# Mutating a nanobody against a SET domain methyltransferase

The target was a bacterial SET domain-containing protein-lysine N-methyltransferase.

Target sequence: MLLVKTKIGLSKLHGIGLFADQFIPKGTKIWEFTPGIDLKFGESELVSMPETIRNFIKGYSYQNNKTKKYILCVDNARFFNHSDQANTEDAENGTSEGATISSVDINLGEELTWNYRLGDASWTERKFLQEL

Starting nanobody, numbered sequentially along the chain: QVQLVESGGGMVQPGGSLRLSCAASGFIFDFYDMSWVRRAPGKGPEWVSYIINLEGTTLYADSVKGRFTISRDNAKNTLYLQMNSLKPEDTALYYCARGPPRPREKEYWGQGTQVTVSS

This is the structural model for those sequences.
Amino acid sequence: MLLVKTKIGLSKLHGIGLFADQFIPKGTKIWEFTPGIDLKFGESELVSMPETIRNFIKGYSYQNNKTKKYILCVDNARFFNHSDQANTEDAENGTSEGATISSVDINLGEELTWNYRLGDASWTERKFLQEL
Amino acid sequence: QVQLVESGGGMVQPGGSLRLSCAASGFIFDFYDMSWVRRAPGKGPEWVSYIINLEGTTLYADSVKGRFTISRDNAKNTLYLQMNSLKPEDTALYYCARGPPRPREKEYWGQGTQVTVSS
């Protein structure tokens, strides 16, 4: 779950974004998988579920690139947008599902972004803007 | 399959009102965040308003705050946009979109409904 003050709002990048509601010094832990609050699913678990539930979970989750688990964030962390020049990165913290840290100082009101190419095994490029 | 069908567009004078509707099918409507996106002539897409599935939290672009109201009727699988005090700059093709911005799932959106605000 999120460990810093944030707000959601309309993003210049895409749809809803997650924004810093405080100054965030470089190296701050922004998010961490929290057992008992955040959810994780193996592929075999998802296949055994009703299709409507499986489609929802896969649509709202990311797939951890290391563990291959589908991670469903219960809080506003689900609104992290992609950037190739993201201001956050995965933390080497020794846990299976890990954490996210700030890679730079982040000012109040800046959008928090994550590089989906590096962290989400299920990432596909957005096509919405290209199709309009 | 997922379908989103927008309606309720048209031509209106400045200061007028319109109500857009989006009929949804092919998924459990209640589970998903929904949004309105518009594309004005010669411009890229702009997210106008968003409604979150569980909490019912609504978000608006600054340009439409206080004039537009997003709502949903989960019993009818329908998303609405009430547009009041319309301005010429609101002229655009308006699309209903199913959230989320999650990278795994392609965004689904309809064909759009045209709103034209002119004297």

All structures and outcomes here came from computation rather than measurement.

## 1. D33Q/R104M

The predicted affinity of D33Q/R104M came out behind that of the starting design, which remained the incumbent. In CDR1, D33 had hydrogen-bonded to target Y60 and formed a salt bridge with target R78, whereas neutral glutamine only grazed them. In CDR3, R104 had hydrogen-bonded to target S122 and the backbone of target K58, bonds that a methionine side chain cannot donate. Either loss could have accounted for the decline.

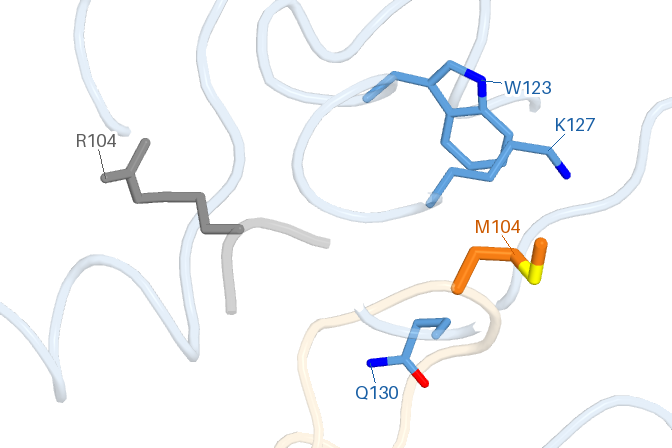
R104M near target W123, K127 and Q130, with the old binder laid onto the new pose (old side chain gray, new one orange, target residues blue). Each close-up shows one of several predicted models, with close polar atoms joined by dashes; the text follows the consensus of the predictions, so the two can differ.

## 2. Y32R/I52T/R104P

Y32R/I52T/R104P was a large loss for predicted binding. In the incumbent, Y32 in CDR1 had rested against target Y60, I52 in CDR2 had met target F79, and R104 had supplied hydrogen bonds. The mutant could not be placed reliably on the target, so its contacts were unknown and no single mutation could be blamed.

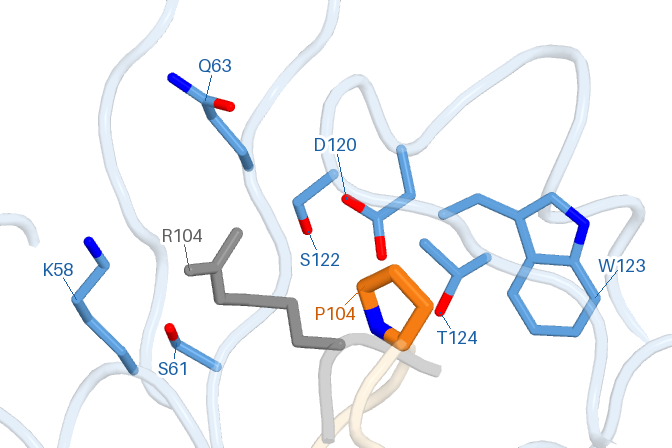
R104P near target K58, S61, Q63, D120, S122, W123 and T124, with the mutant laid onto the earlier design's pose.

## 3. R102E/E105M

With R102E/E105M, modelled binding moved sharply downward. In CDR3, R102 had hydrogen-bonded to the target backbone at Y60, A77 and R78, while binder E105 lay against target G59. No trustworthy complex emerged. Backbone carbonyls suit a donor such as arginine, so glutamate was a plausible culprit, although its effect was not isolated.

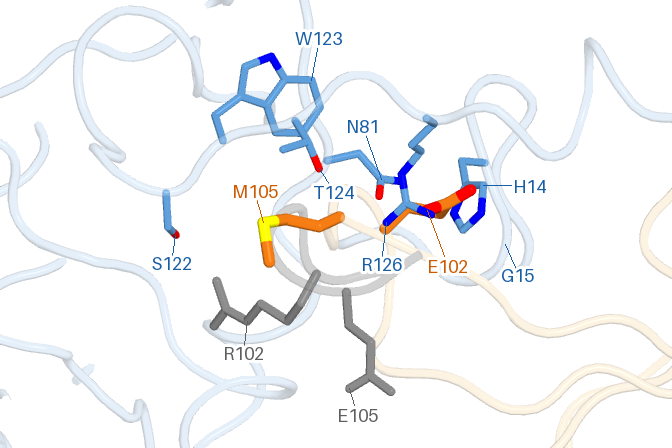
R102E/E105M near target H14, G15, N81, S122, W123, T124 and R126, with the mutant laid onto the earlier design's pose.

## 4. Y32K/D33E

The computed consequence of Y32K/D33E for complex formation was a large loss. Both original CDR1 residues had touched target Y60, and the mutant's placement was uncertain. Glutamate preserved the charge that had paired with target R78, so that charge alone was insufficient. The extra length of binder E33 or the missing ring at position 32 may have mattered.

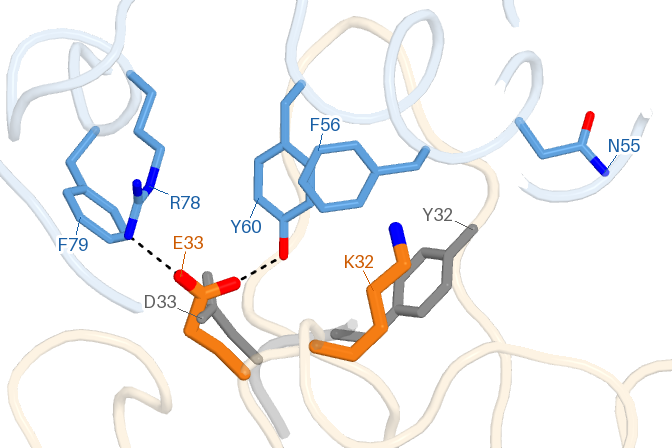
Y32K/D33E with target N55, F56, Y60, R78 and F79.

## 5. D33S/I52T

Set against the incumbent, D33S/I52T came out far behind in predicted affinity. Serine lacked the charge that binder D33 had offered target R78, and threonine had less nonpolar surface than binder I52 for target F79. Without a dependable model of the complex, both explanations remained tentative.

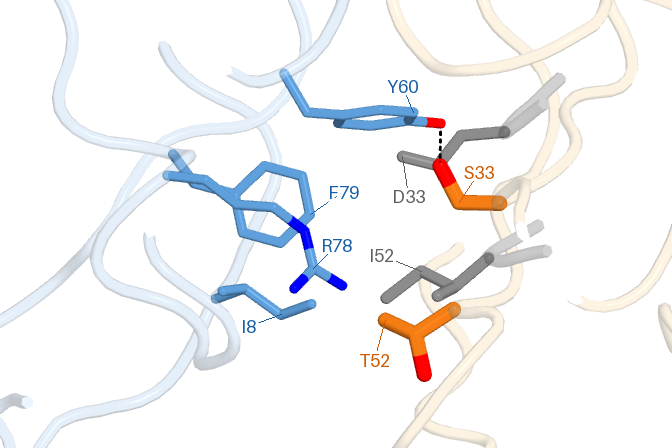
D33S/I52T with target I8, Y60, R78 and F79.

## 6. F31D/P100F

F31D/P100F was a gain for predicted binding and became the incumbent. In CDR1, F31 had leaned on target I53 and F56, whereas aspartate hydrogen-bonded to target T52. In CDR3, phenylalanine kept the proline's contacts with target G59 and Y60 and also reached target N55.

Elsewhere, binder I52 gained target I16, binder L54 gained target F56, and binder R102 formed a backbone-to-backbone hydrogen bond with target G59. Binder I28 and Y32 lost their contacts, and binder D33 lost its backbone hydrogen bond. Better coverage of this helical surface may have outweighed those losses, but neither mutation could be credited alone.

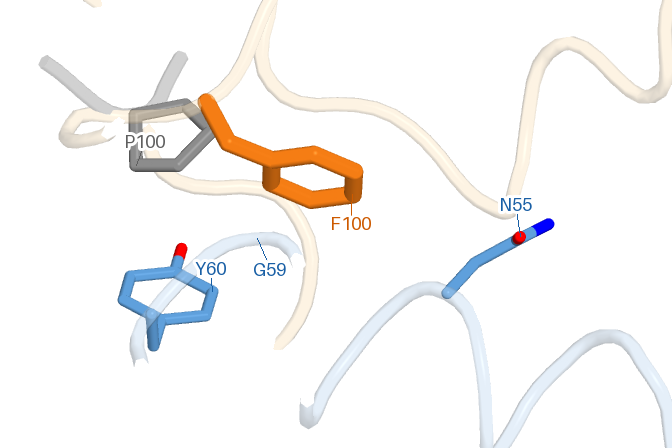
P100F with target N55, G59 and Y60.

## 7. I28T/N53A/R104P

I28T/N53A/R104P moved modelled binding upward, and all three mutations were carried forward. Binder I28 and N53 had made no stable target contact. The new T28 only brushed target E51, and A53 in CDR2 stayed unengaged.

Binder R104 had hydrogen-bonded to target K58, S61 and S122, but also sat near the like charge of target R126. Proline only skimmed target K58 and T124, and binder R102 lost its bonds to target A77 and R78. Reduced repulsion or a stiffer loop might have compensated. The same proline had appeared in mutant 2, suggesting that its companions or the earlier background caused that loss.

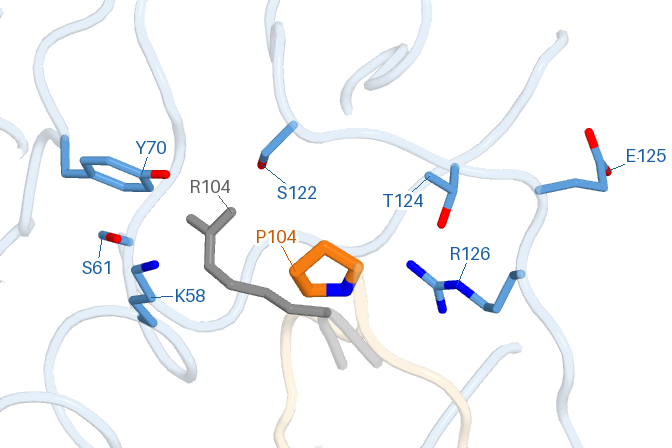
R104P with target K58, S61, Y70, S122, T124, E125 and R126.

## 8. D33Y/Y50F/E107I

For complex formation, D33Y/Y50F/E107I meant a large predicted loss. Binder D33 had hydrogen-bonded to target Y60, Y50 in CDR2 had covered target G15 and I16, and E107 in CDR3 had hydrogen-bonded to target H14. The mutant had no reliable binding geometry. Replacing two hydrogen-bonding acids with bulky, less polar residues seemed more disruptive than removing a hydroxyl, but the effects were not separated.

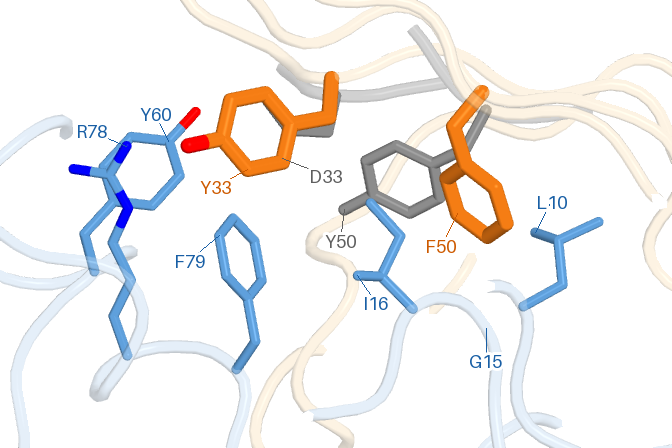
D33Y/Y50F with target L10, G15, I16, Y60, R78 and F79.

## 9. E55Y/L59Y

The expected affinity of E55Y/L59Y fell far behind the incumbent's. In CDR2, E55 had formed a salt bridge with target R78, and tyrosine found no lasting contact in its place. Binder L59 had fitted against the target's strand residues I8, G9, L10 and I16, and its replacement kept all but G9. Binder I52 and L54 also lost hydrophobic contacts, suggesting that the loop sat less well.

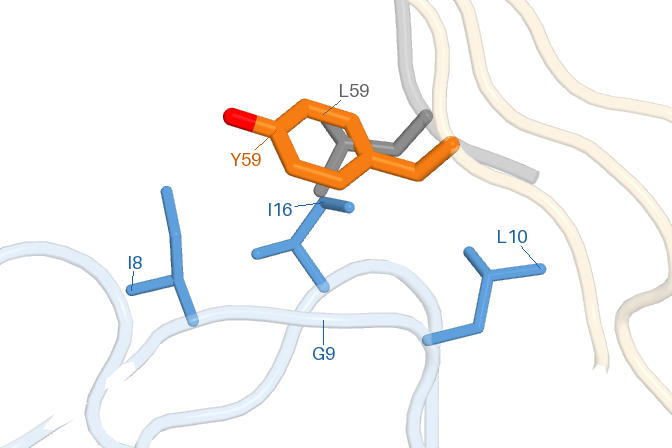
L59Y with target I8, G9, L10 and I16.

## 10. D30G/A97M

D30G/A97M was a gain for computed binding, and both mutations joined the incumbent. Position 30 in CDR1 made no stable target contact before or after. At the base of CDR3, A97 had not engaged the target, but methionine reached target F128. Binder R102 also regained its bond to the backbone of target A77. A flexible nonpolar chain against an aromatic ring offered the simplest explanation, although glycine could have contributed through loop shape.

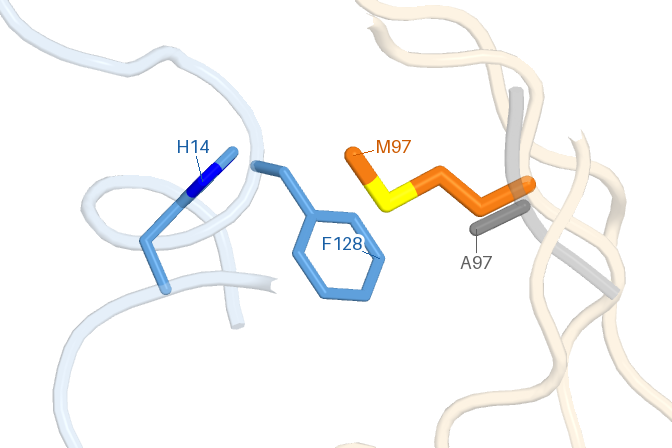
A97M with target H14 and F128.

## 11. L54T/F100R/P103W

L54T/F100R/P103W sent predicted binding steeply downward. Threonine at binder position 54 lost the contact with target F56. Binder R100 hydrogen-bonded to the backbone of target N55 but gave up the phenylalanine's contact with target Y60. In CDR3, P103 had nestled against target Y116 and W123, whereas tryptophan lay against target R126. Each mutation thus abandoned an aromatic partner, a likely source of the combined loss.

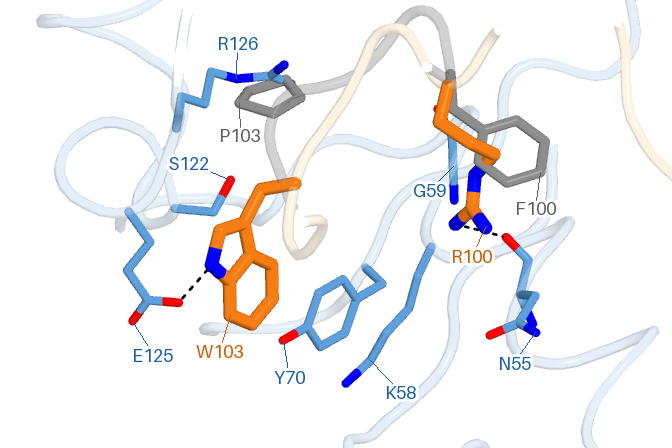
F100R/P103W with target N55, K58, G59, Y70, S122, E125 and R126.

## 12. D31F/L54F/P104R

The modelled effect of D31F/L54F/P104R on complex formation was a large loss. Restoring binder F31 exchanged hydrogen bonds to target T52 and N55 for nonpolar contact with target T52 and F56. Binder F54 still touched target F56.

The restored binder R104 made hydrogen bonds and a salt bridge with target D120, yet binder F100 lost target N55 and binder R102 lost its backbone bond to target G59. Attractive new contacts may therefore have come at the expense of the surrounding fit.

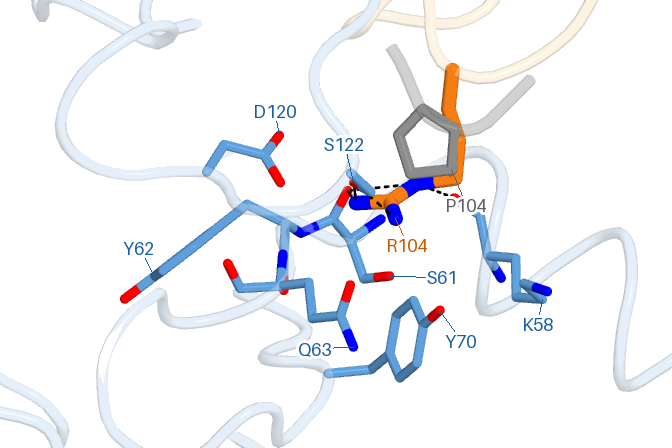
P104R with target K58, S61, Y62, Q63, Y70, D120 and S122.

## 13. T28H/I52W

In predicted affinity, T28H/I52W trailed the incumbent by a wide margin. Histidine lost only the threonine's faint contact with target E51. Tryptophan kept the isoleucine's partners, target I16 and F79, and added target I8. However, binder E55 lost its salt bridge with target R78, and binder D33 and W47 lost packing against target Y60 and L10, respectively. The large ring may have displaced its neighbours.

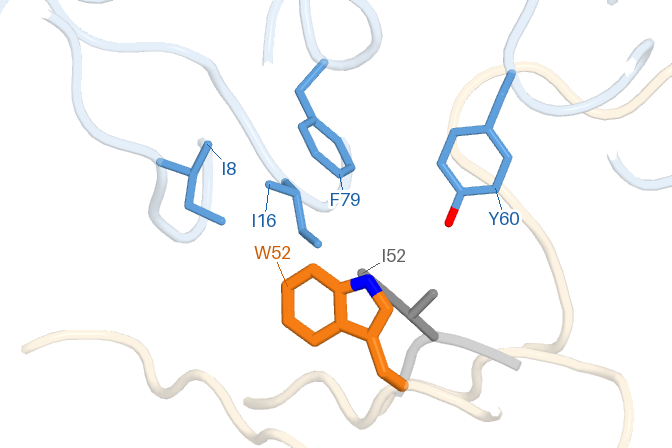
I52W with target I8, I16, Y60 and F79.

## 14. L59Y/P103N

L59Y/P103N was a large loss for expected binding. This time binder Y59 retained all of the leucine's partners. Binder N103, however, left target Y116 and W123 and only grazed target K58, G59 and R126. Losing the proline's aromatic contacts probably hurt, but tyrosine remained suspect, since both mutants carrying it also lost the contact between binder I52 and target I16.

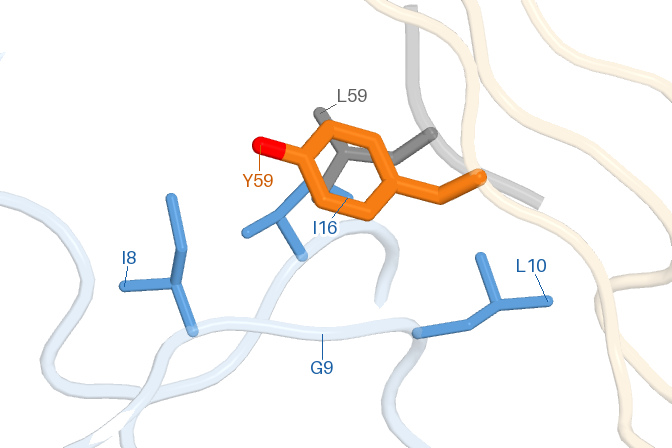
L59Y with target I8, G9, L10 and I16.

## 15. D31N/E107D

Computed binding dropped sharply with D31N/E107D. Asparagine removed a like-charge pairing with target E51 but lost the hydrogen bonds to target T52 and N55. Binder D107 kept the hydrogen bond to target H14 and touched target F128, but lost the glutamate's salt bridge with target R126, perhaps through shorter reach. Both mutations looked conservative, yet each removed specific polar contacts.

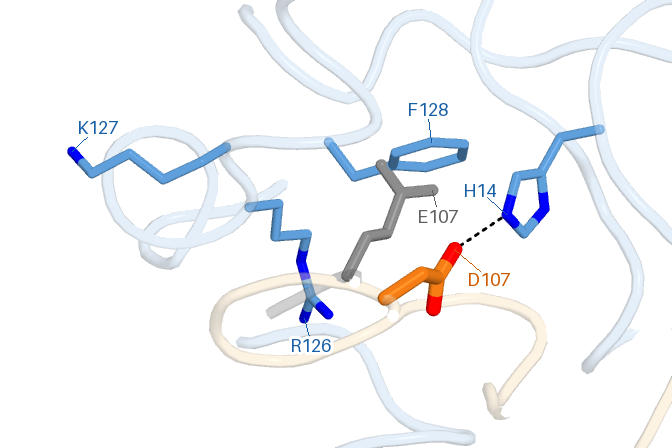
E107D with target H14, R126, K127 and F128.

## 16. Y32Q/P103H

Y32Q/P103H brought a predicted loss in complex formation. Binder Y32 had only brushed target N55, and glutamine made no stable contact. Binder H103 hydrogen-bonded to the backbone of target K58 and lay against target K58 and G59, leaving target Y116 and W123. As with the other replacements of this proline, the new contacts apparently did not compensate.

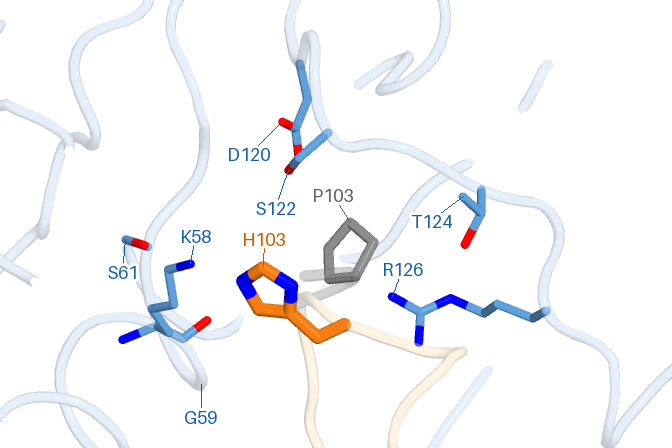
P103H with target K58, G59, S61, D120, S122, T124 and R126.

## The final design and what the predictions favored

The best design was mutant 10, which carried I28T/D30G/F31D/N53A/A97M/P100F/R104P relative to the start. Its predicted binding was far better than the starting nanobody's, and its interface was modelled with confidence.

Final sequence: QVQLVESGGGMVQPGGSLRLSCAASGFTFGDYDMSWVRRAPGKGPEWVSYIIALEGTTLYADSVKGRFTISRDNAKNTLYLQMNSLKPEDTALYYCMRGFPRPPEKEYWGQGTQVTVSS

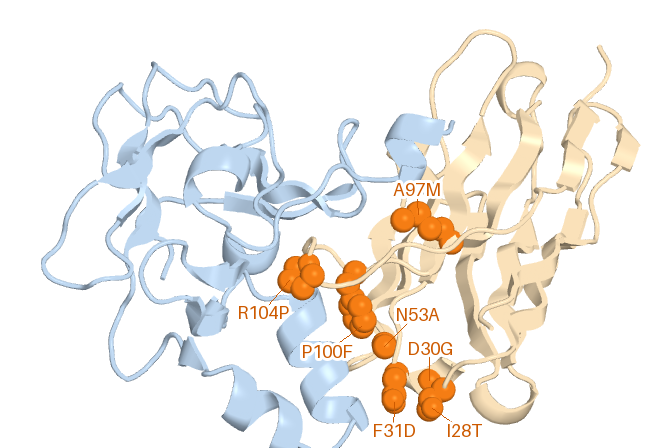
The whole final complex, with the target pale blue, the binder pale orange and side chains that differ from the start as orange spheres.

The predictions favored nonpolar side chains matched to the target's hydrophobic patches. In CDR3, these were M97 against target F128, F100 across target N55, G59 and Y60, and P103 against target Y116 and W123. In CDR2, they were medium-sized aliphatic residues: I52 against target I16 and F79, L54 against target F56, and L59 on the target's strands. The binder's framework residues V37, R39, P45, W47, Y95 and W109 covered the target's C-terminal segment but were never varied.

The favored polar residues had particular partners. Binder D31 bonded to target T52 and N55, binder D33 to target Y60, binder E55 to target R78, and binder E107 to target H14 and R126. Binder R102 donated hydrogen bonds to the target backbone at A77 and R78, while proline sufficed at binder position 104.

The predictions disfavored mutants that replaced those acids, reversed the charge at binder position 102, removed binder P103, or put large aromatics at binder positions 52 and 59. Threonine at binder position 52 or 54 also appeared only in losing mutants. Because every mutant combined mutations, these preferences were better supported as a set than one at a time.